# Single edits to a nanobody designed against a TERF1-interacting nuclear factor 2 domain

The target was the TERF1-interacting nuclear factor 2 N-terminal domain-containing protein from Alosa.

Target sequence: MCQTRVKVPVSSLRLWVPPLRLLSAFLWQVAAKRQVTYYTRVEEFVSVVLETVPHLLSAKERVELLLGLRAKFILDLCRKLPSVTLKAMQPHLNKFSKIAESVSIDGSERTTVDAAVRGFVALVQTLLRSPPDRDHFFQDIYPLHYGPTYDTALQILVWKFLSRLEMLLPVPSFHMATLRGFRRVFIFQQCAHLLV

Starting nanobody, numbered sequentially along the chain: QVKLEESGGGSVQAGGSLRLSCAASGHIYGFSIMGWFRQVPGKEREGVARIEINGGEPWYADSVRDRFTISQDNAKNTVYLQMNSLKLEDTAIYYCTLERRNPLFISEVYTVWGQGTQVTVSS

The two are predicted to dock like this:
Amino acid sequence: MCQTRVKVPVSSLRLWVPPLRLLSAFLWQVAAKRQVTYYTRVEEFVSVVLETVPHLLSAKERVELLLGLRAKFILDLCRKLPSVTLKAMQPHLNKFSKIAESVSIDGSERTTVDAAVRGFVALVQTLLRSPPDRDHFFQDIYPLHYGPTYDTALQILVWKFLSRLEMLLPVPSFHMATLRGFRRVFIFQQCAHLLV
Amino acid sequence: QVKLEESGGGSVQAGGSLRLSCAASGHIYGFSIMGWFRQVPGKEREGVARIEINGGEPWYADSVRDRFTISQDNAKNTVYLQMNSLKLEDTAIYYCTLERRNPLFISEVYTVWGQGTQVTVSS
Repeated sequence: MCQTRVKVPVSSLRLWVPPLRLLSAFLWQVAAKRQVTYYTRVEEFVSVVLETVPHLLSAKERVELLLGLRAKFILDLCRKLPSVTLKAMQPHLNKFSKIAESVSIDGSERTTVDAAVRGFVALVQTLLRSPPDRDHFFQDIYPLHYGPTYDTALQILVWKFLSRLEMLLPVPSFHMATLRGFRRVFIFQQCAHLLV
Repeated sequence: QVKLEESGGGSVQAGGSLRLSCAASGHIYGFSIMGWFRQVPGKEREGVARIEINGGEPWYADSVRDRFTISQDNAKNTVYLQMNSLKLEDTAIYYCTLERRNPLFISEVYTVWGQGTQVTVSS
């Protein structure tokens, strides 16, 4: 549904800045208040922006932010829905793996990313298969490795992303304003559904 | 707690063979790599071999390639190091390792180390 295209006059570009800032404020609130159920919306917005403005984050920052958001979302489902099945979780695990595949990263770092992904998938499968292992994990392991330090690191990455996006506002010239305006309008049109 | 128990070390003549074992027990959730390091006293530890749990091709240091083989037992959380054609320079303390990476902190590795087992190669 983010596929509507609009030609935008230079004078109307100022009209798109408030919707982009509103979306950024919403996504920051999601991260700041650790509203994990909405982390997939942060992931979607980040992904759309990075297809258009790929240099906003490094490859490492991109992979860590996107994998970090989805990993926390998946673990939150496992914690809060004790009867959740592997079948129900499989689409989320598939998307998790696809994030890792979509990032261009050098060969030695590729091996590291692939191991982290397979390790996380195996972890989730264990939690779904074994209630005693799930109980122990969430009691003793989760607070240490996916707790406050993890949440702070995620918030820093989201803030870094949103701050860099904000530096596209205001624009420095009419020519640059027109190019950046089209990118902002296009991104908003592609992702306006995330606001609801 | 995660616990690593190594076995199979000892003394052997050059050209001989040894098989090291390392069993991981306890709460091993999220660990994805098992492997072996070795240390000659007074020198830094060096990687010998490692294997991704339930996947991947093994990795070997150049000094042991084609002589050492790392393998794993599917559900026992045990890794083996078959050491053939042993040389005097293979004399070291061999440590089993178990590694975990967090999806958000991909560059960082959390490593659990075994106590070490002595391998001595004599002429």

All structures and effects reported here were computed rather than measured, and real binding may differ.

## 1. F105G

The edit F105G removed the side chain of Phe105, in the binder's CDR3, whose ring lay against target Tyr150 and Ala153. Predicted affinity after F105G stood about level with that of the starting design, which remained the baseline.

Gly105 only grazed target Glu64, and binder Ile106 lost its packing against that residue. The ring thus seemed dispensable here, perhaps because the backbone freedom of glycine offset the lost contacts.

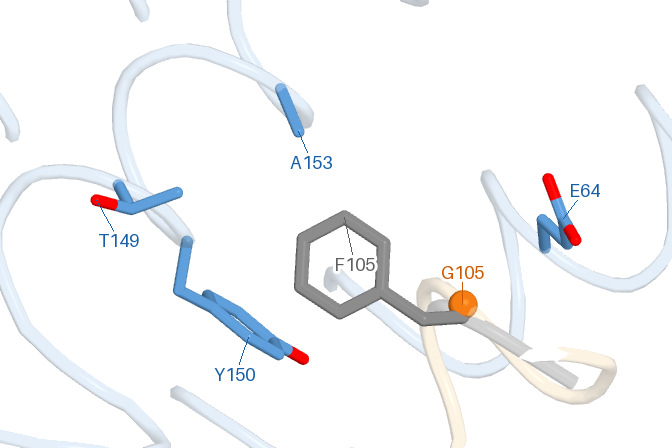
F105G near target Glu64, Thr149, Tyr150 and Ala153, with the old residue in gray, the new one in orange and the target's residues in blue. Throughout, dashed lines are the polar contacts of just the one model drawn; the text counts only contacts that most of the models share.

## 2. N102P

Proline replaced CDR3 Asn102, which hydrogen-bonded to the backbone of target His145 and rested against Tyr146 and Tyr150. For N102P, predicted binding to the target was lower, and the edit was dropped.

The design could not be placed reliably on the target. Proline has no hydrogen-bond donor and restricts the backbone, and either property could have accounted for the loss.

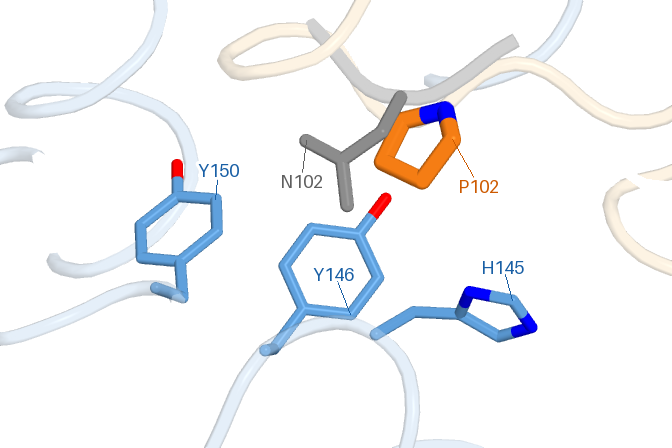
N102P with target His145, Tyr146 and Tyr150.

## 3. E52R

E52R reversed the charge of CDR2 Glu52, which contacted target Ala115 and formed a salt bridge with target Arg118. In the model, E52R appeared to leave the binder far worse at binding the target, so Glu52 was retained.

No dependable binding geometry emerged. The likely cause was the exchange of an attractive charge pair for two positive side chains in close proximity.

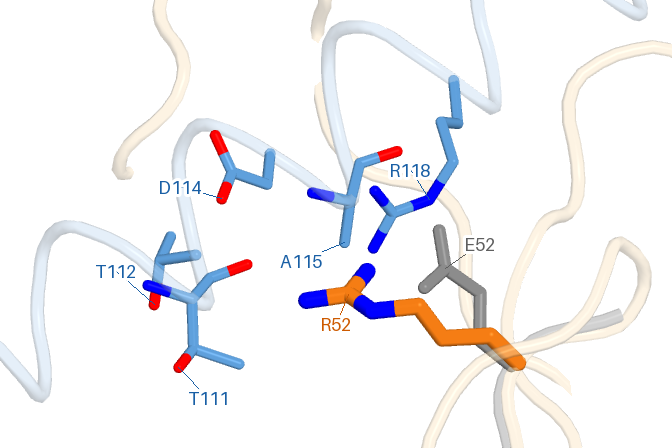
E52R laid onto the baseline pose, with target Thr111, Thr112, Asp114, Ala115 and Arg118.

## 4. S107N

CDR3 Ser107, in marginal contact with target Lys60 and Glu64, was changed to asparagine. With S107N, predicted binding improved, and this design became the baseline.

Asn107 brushed target Lys60, Glu109 and Thr112, while binder Pro103 lost its packing against target Leu67. The longer amide may have suited this polar patch, but such faint contacts did not clearly explain the gain.

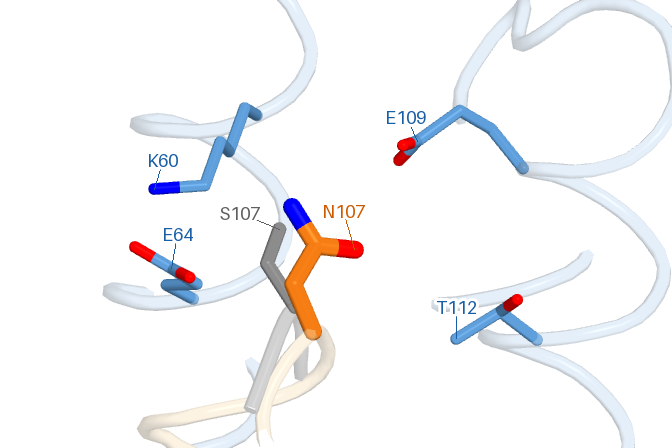
S107N with target Lys60, Glu64, Glu109 and Thr112.

## 5. F105V

Valine was substituted for CDR3 Phe105, which in the new baseline covered target Thr149, Tyr150 and Ala153. Computed affinity after F105V fell below that of the baseline, and phenylalanine was kept.

Val105 scarcely reached target Glu64, and binder Asn102 no longer rested against target Tyr146. Because glycine had been tolerated in the starting design, loss of the ring was probably not the whole cause. Valine branches close to the backbone and may have distorted the loop without replacing the aromatic contacts.

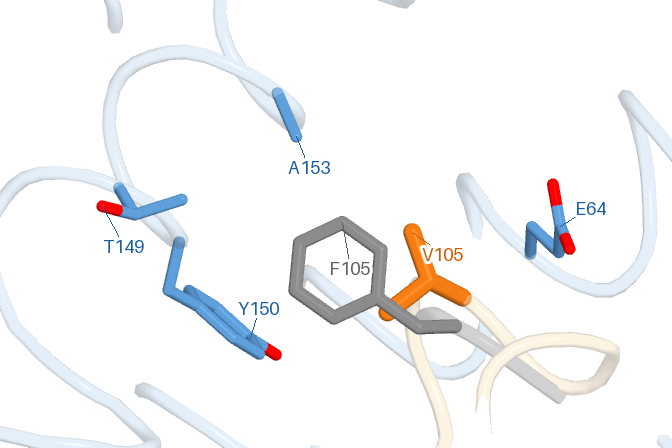
F105V with target Glu64, Thr149, Tyr150 and Ala153.

## 6. N107G

N107G removed the CDR3 side chain that lightly touched target Lys60, Glu109 and Thr112. For this edit, modelled binding was far lower, and Asn107 stayed in the baseline.

The position of the binder became uncertain. Serine and asparagine had both supported a defined complex with little direct contact, which suggested that a side chain here helped to hold the loop in shape and that glycine left it too flexible.

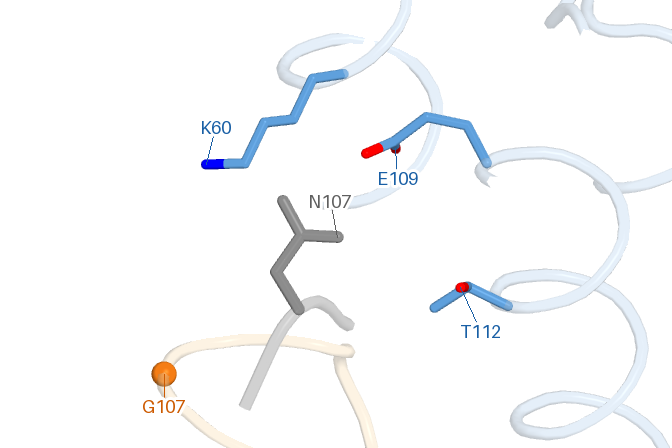
N107G laid onto the baseline pose, with target Lys60, Glu109 and Thr112.

## 7. Y29W

Tryptophan replaced CDR1 Tyr29, which sat against target Thr126 and Asp133 and hydrogen-bonded to the latter. In the prediction, Y29W appeared to leave the binder no better or worse at binding, and it was not adopted.

Trp29 preserved those interactions and also reached target Leu123, His136, Phe137 and Ile141. The site apparently accepted either aromatic hydrogen-bond donor, but the wider footprint brought no evident benefit.

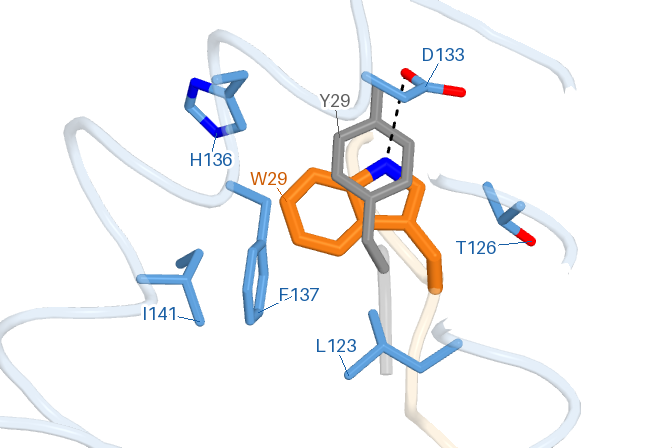
Y29W with target Leu123, Thr126, Asp133, His136, Phe137 and Ile141.

## 8. L104I

CDR3 Leu104, nestled among target Glu64, Gly68, Tyr150, Ala153 and Leu154, was exchanged for its isomer isoleucine. With L104I, predicted binding weakened sharply, and the edit was discarded.

The model gave no reliable arrangement of the complex. As size and hydrophobicity were essentially conserved, shape was the probable cause: moving the branch toward the backbone may have kept the side chain from fitting between the target helices.

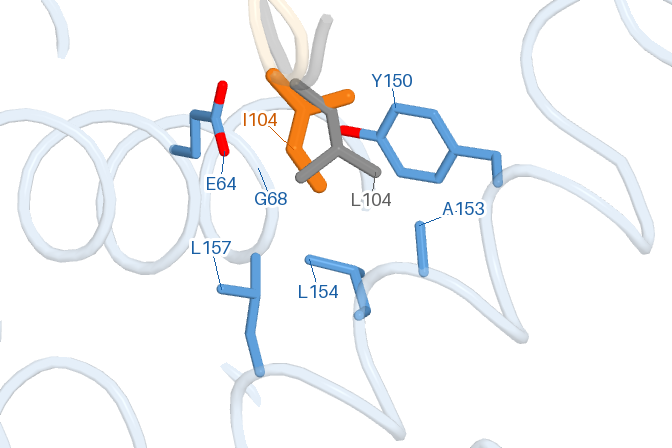
L104I with target Glu64, Gly68, Tyr150, Ala153, Leu154 and Leu157.

## 9. N102P

N102P was tested again, now alongside Asn107. Binder Asn102 still hydrogen-bonded to the backbone of target His145 and contacted Tyr146 and Tyr150. Expected affinity after the edit stood far below that of the baseline, which was left unchanged.

Once more the binder had no well-defined placement. Asn107 apparently could not compensate for the missing amide or for the constraint that proline placed on this part of CDR3.

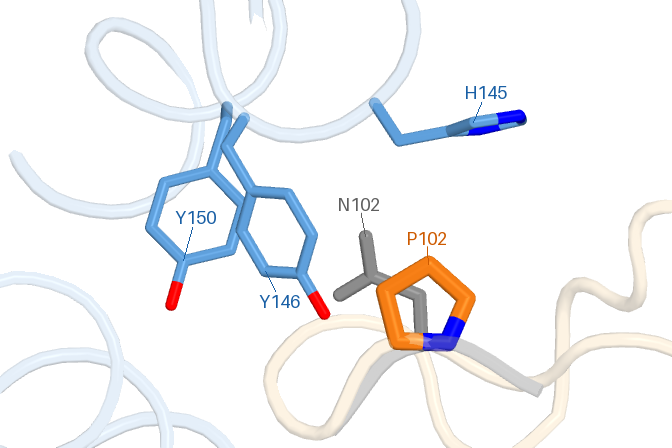
N102P beside target His145, Tyr146 and Tyr150.

## 10. R101P

Proline was introduced at the adjacent CDR3 position, where Arg101 leaned on target Thr112 and Ala116. For R101P, computed binding to the target was higher, and the edit joined S107N in the baseline.

Pro101 kept the contact with target Ala116, and binder Tyr29 gained one with target Ile141. The arginine had formed no salt bridge with the target, so its charge was probably expendable. Proline may have steadied the loop in its bound shape, here without sacrificing an interface hydrogen bond.

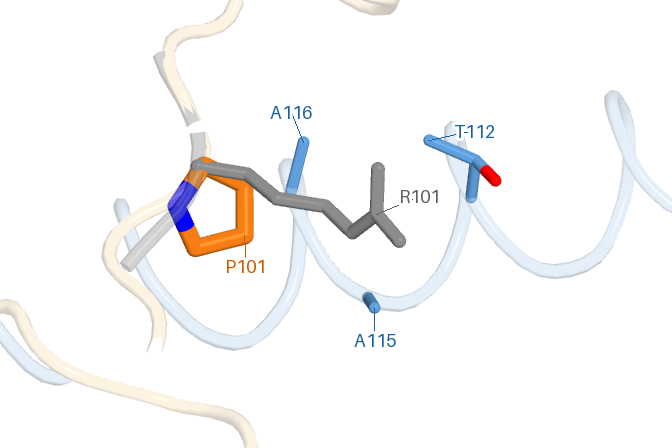
R101P with target Thr112, Ala115 and Ala116.

## 11. N54F

CDR2 Asn54, which only skimmed target Ala122, was replaced by phenylalanine. In the model, N54F seemed to leave the binder about equally able to bind, and the baseline kept asparagine.

Phe54 made fuller contact with target Ala122. An alanine offers little surface to a large ring, so the added burial may have been too small to matter.

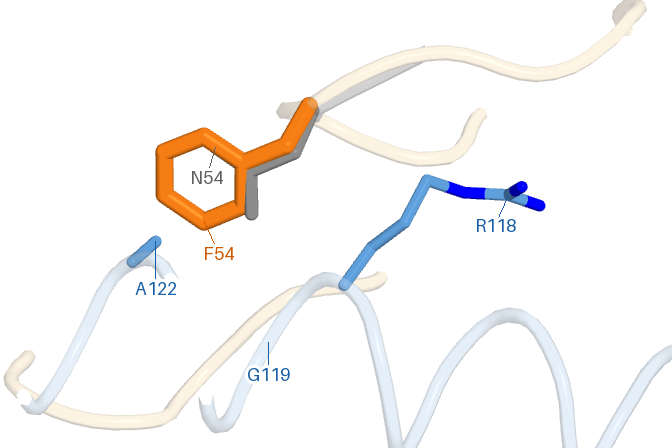
N54F with target Arg118, Gly119 and Ala122.

## 12. S32T

S32T added a methyl group to CDR1 Ser32, which lay just within reach of target Ala115 and Gly119. With S32T, modelled binding weakened, and serine was retained.

Thr32 pressed against target Gly119. Since glycine leaves the helix backbone exposed, the extra bulk may have crowded a surface with little room to yield, although the contacts alone did not establish this.

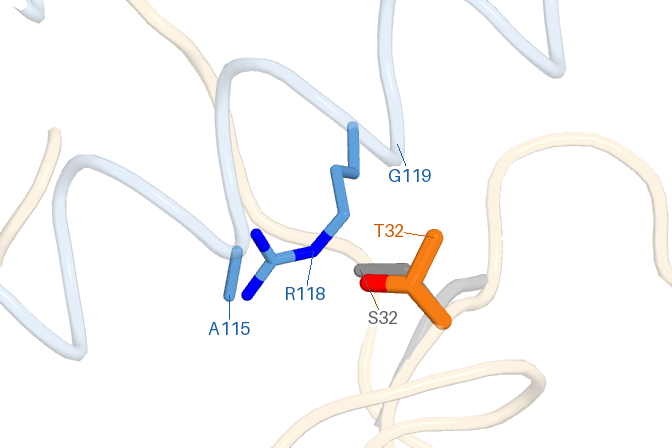
S32T with target Ala115, Arg118 and Gly119.

## 13. Y110L

Leucine replaced CDR3 Tyr110, which lay against target His145. Predicted affinity after Y110L was below that of the baseline, and the edit was not carried forward.

Leu110 still contacted target His145, but the hydrogen bond from binder Arg100 to that histidine disappeared. The flat tyrosine ring may have helped to align the pair in a way that an aliphatic side chain could not.

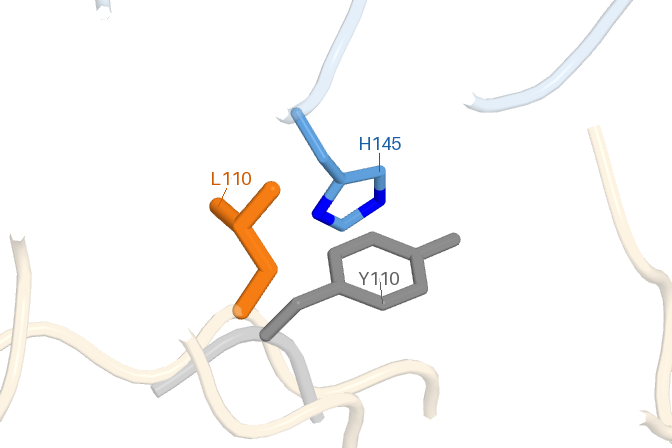
Y110L with target His145.

## 14. N102Y

Tyrosine was placed at CDR3 position 102, where asparagine bonded to the backbone of target His145 alongside target Tyr146 and Tyr150. For N102Y, expected binding was much lower, and Asn102 was kept.

No trustworthy model of the complex was obtained. Tyrosine can donate a hydrogen bond, but only from the far end of a bulky ring. Taken with the proline designs, this suggested that the site required a compact side chain able to bond to the target backbone at short range.

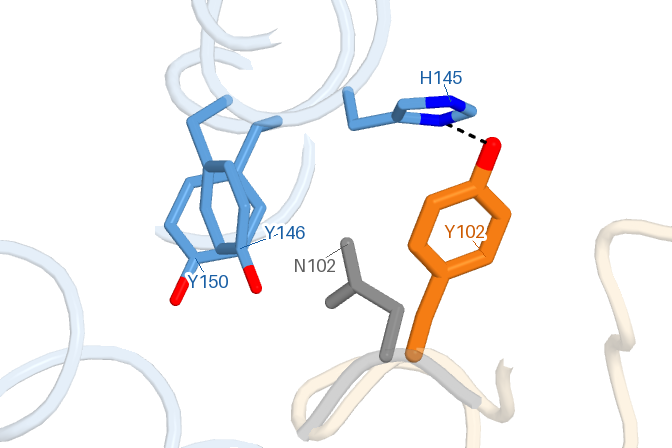
N102Y with target His145, Tyr146 and Tyr150.

## 15. G30N

G30N gave a side chain to CDR1 Gly30, which made glancing contact with target Leu123. In the model, the edit appeared to leave the binder better at binding the target, and this design became the baseline.

Asn30 itself only brushed target Leu123 and Ile141. Its neighbor Tyr29, however, traded contact with target Ile141 for Leu123 and gained a hydrogen bond to the backbone of target Asp133. The benefit was therefore probably indirect, arising from a repositioning of CDR1.

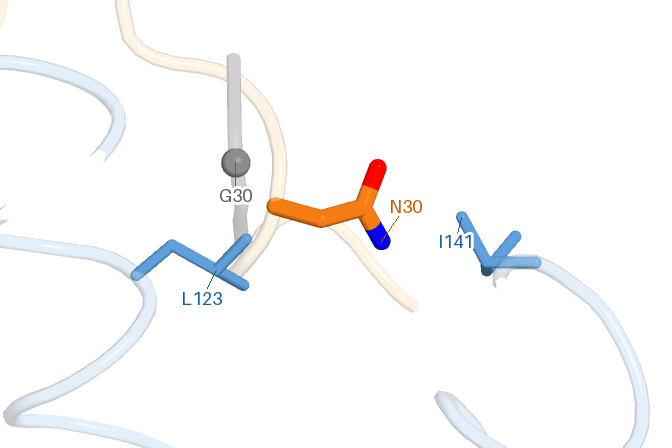
G30N with target Leu123 and Ile141.

## Final design and target preferences

The best design combined S107N, R101P and G30N. It was predicted to bind far better than the starting nanobody, and its interface was modelled with confidence.

Final sequence: QVKLEESGGGSVQAGGSLRLSCAASGHIYNFSIMGWFRQVPGKEREGVARIEINGGEPWYADSVRDRFTISQDNAKNTVYLQMNSLKLEDTAIYYCTLERPNPLFINEVYTVWGQGTQVTVSS

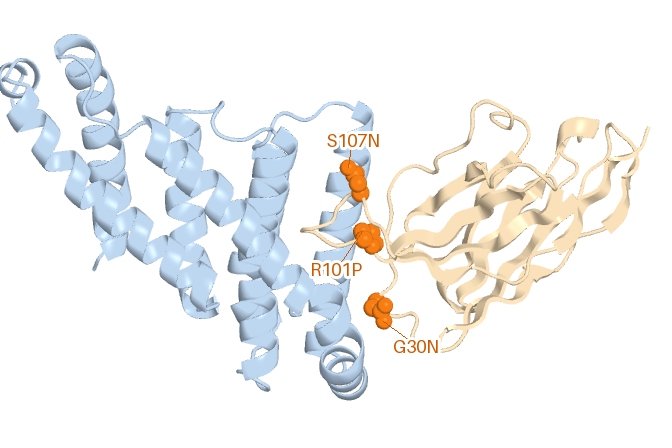
The whole final complex, with the target in pale blue, the binder in pale orange and the side chains changed by G30N, R101P and S107N as orange spheres.

The predictions favored an interface centered on CDR3. Binder Pro103, which was never edited, sat among target Leu67, Ala71, Phe96, Phe120 and Tyr146. On either side of it, the preferred residues were asparagine at 102, bonded to the backbone of target His145, and leucine at 104, fitted between the helices. Binder Arg100 and an aromatic Tyr110 also engaged target His145. Outside CDR3, the predictions favored an acidic residue at binder position 52, opposite target Arg118, and accepted either tyrosine or tryptophan at 29, near target Asp133.

The predicted gains came from binder positions with little direct contact, possibly through loop shape: proline at 101 and asparagine at 30 and 107. Larger rings at 29 and 54 added contact without a computed advantage. The predictions most strongly disfavored arginine at 52, proline or tyrosine at 102, isoleucine at 104 and glycine at 107. They also argued against leucine at 110 and against the β-branched side chains tried at 32 and 105.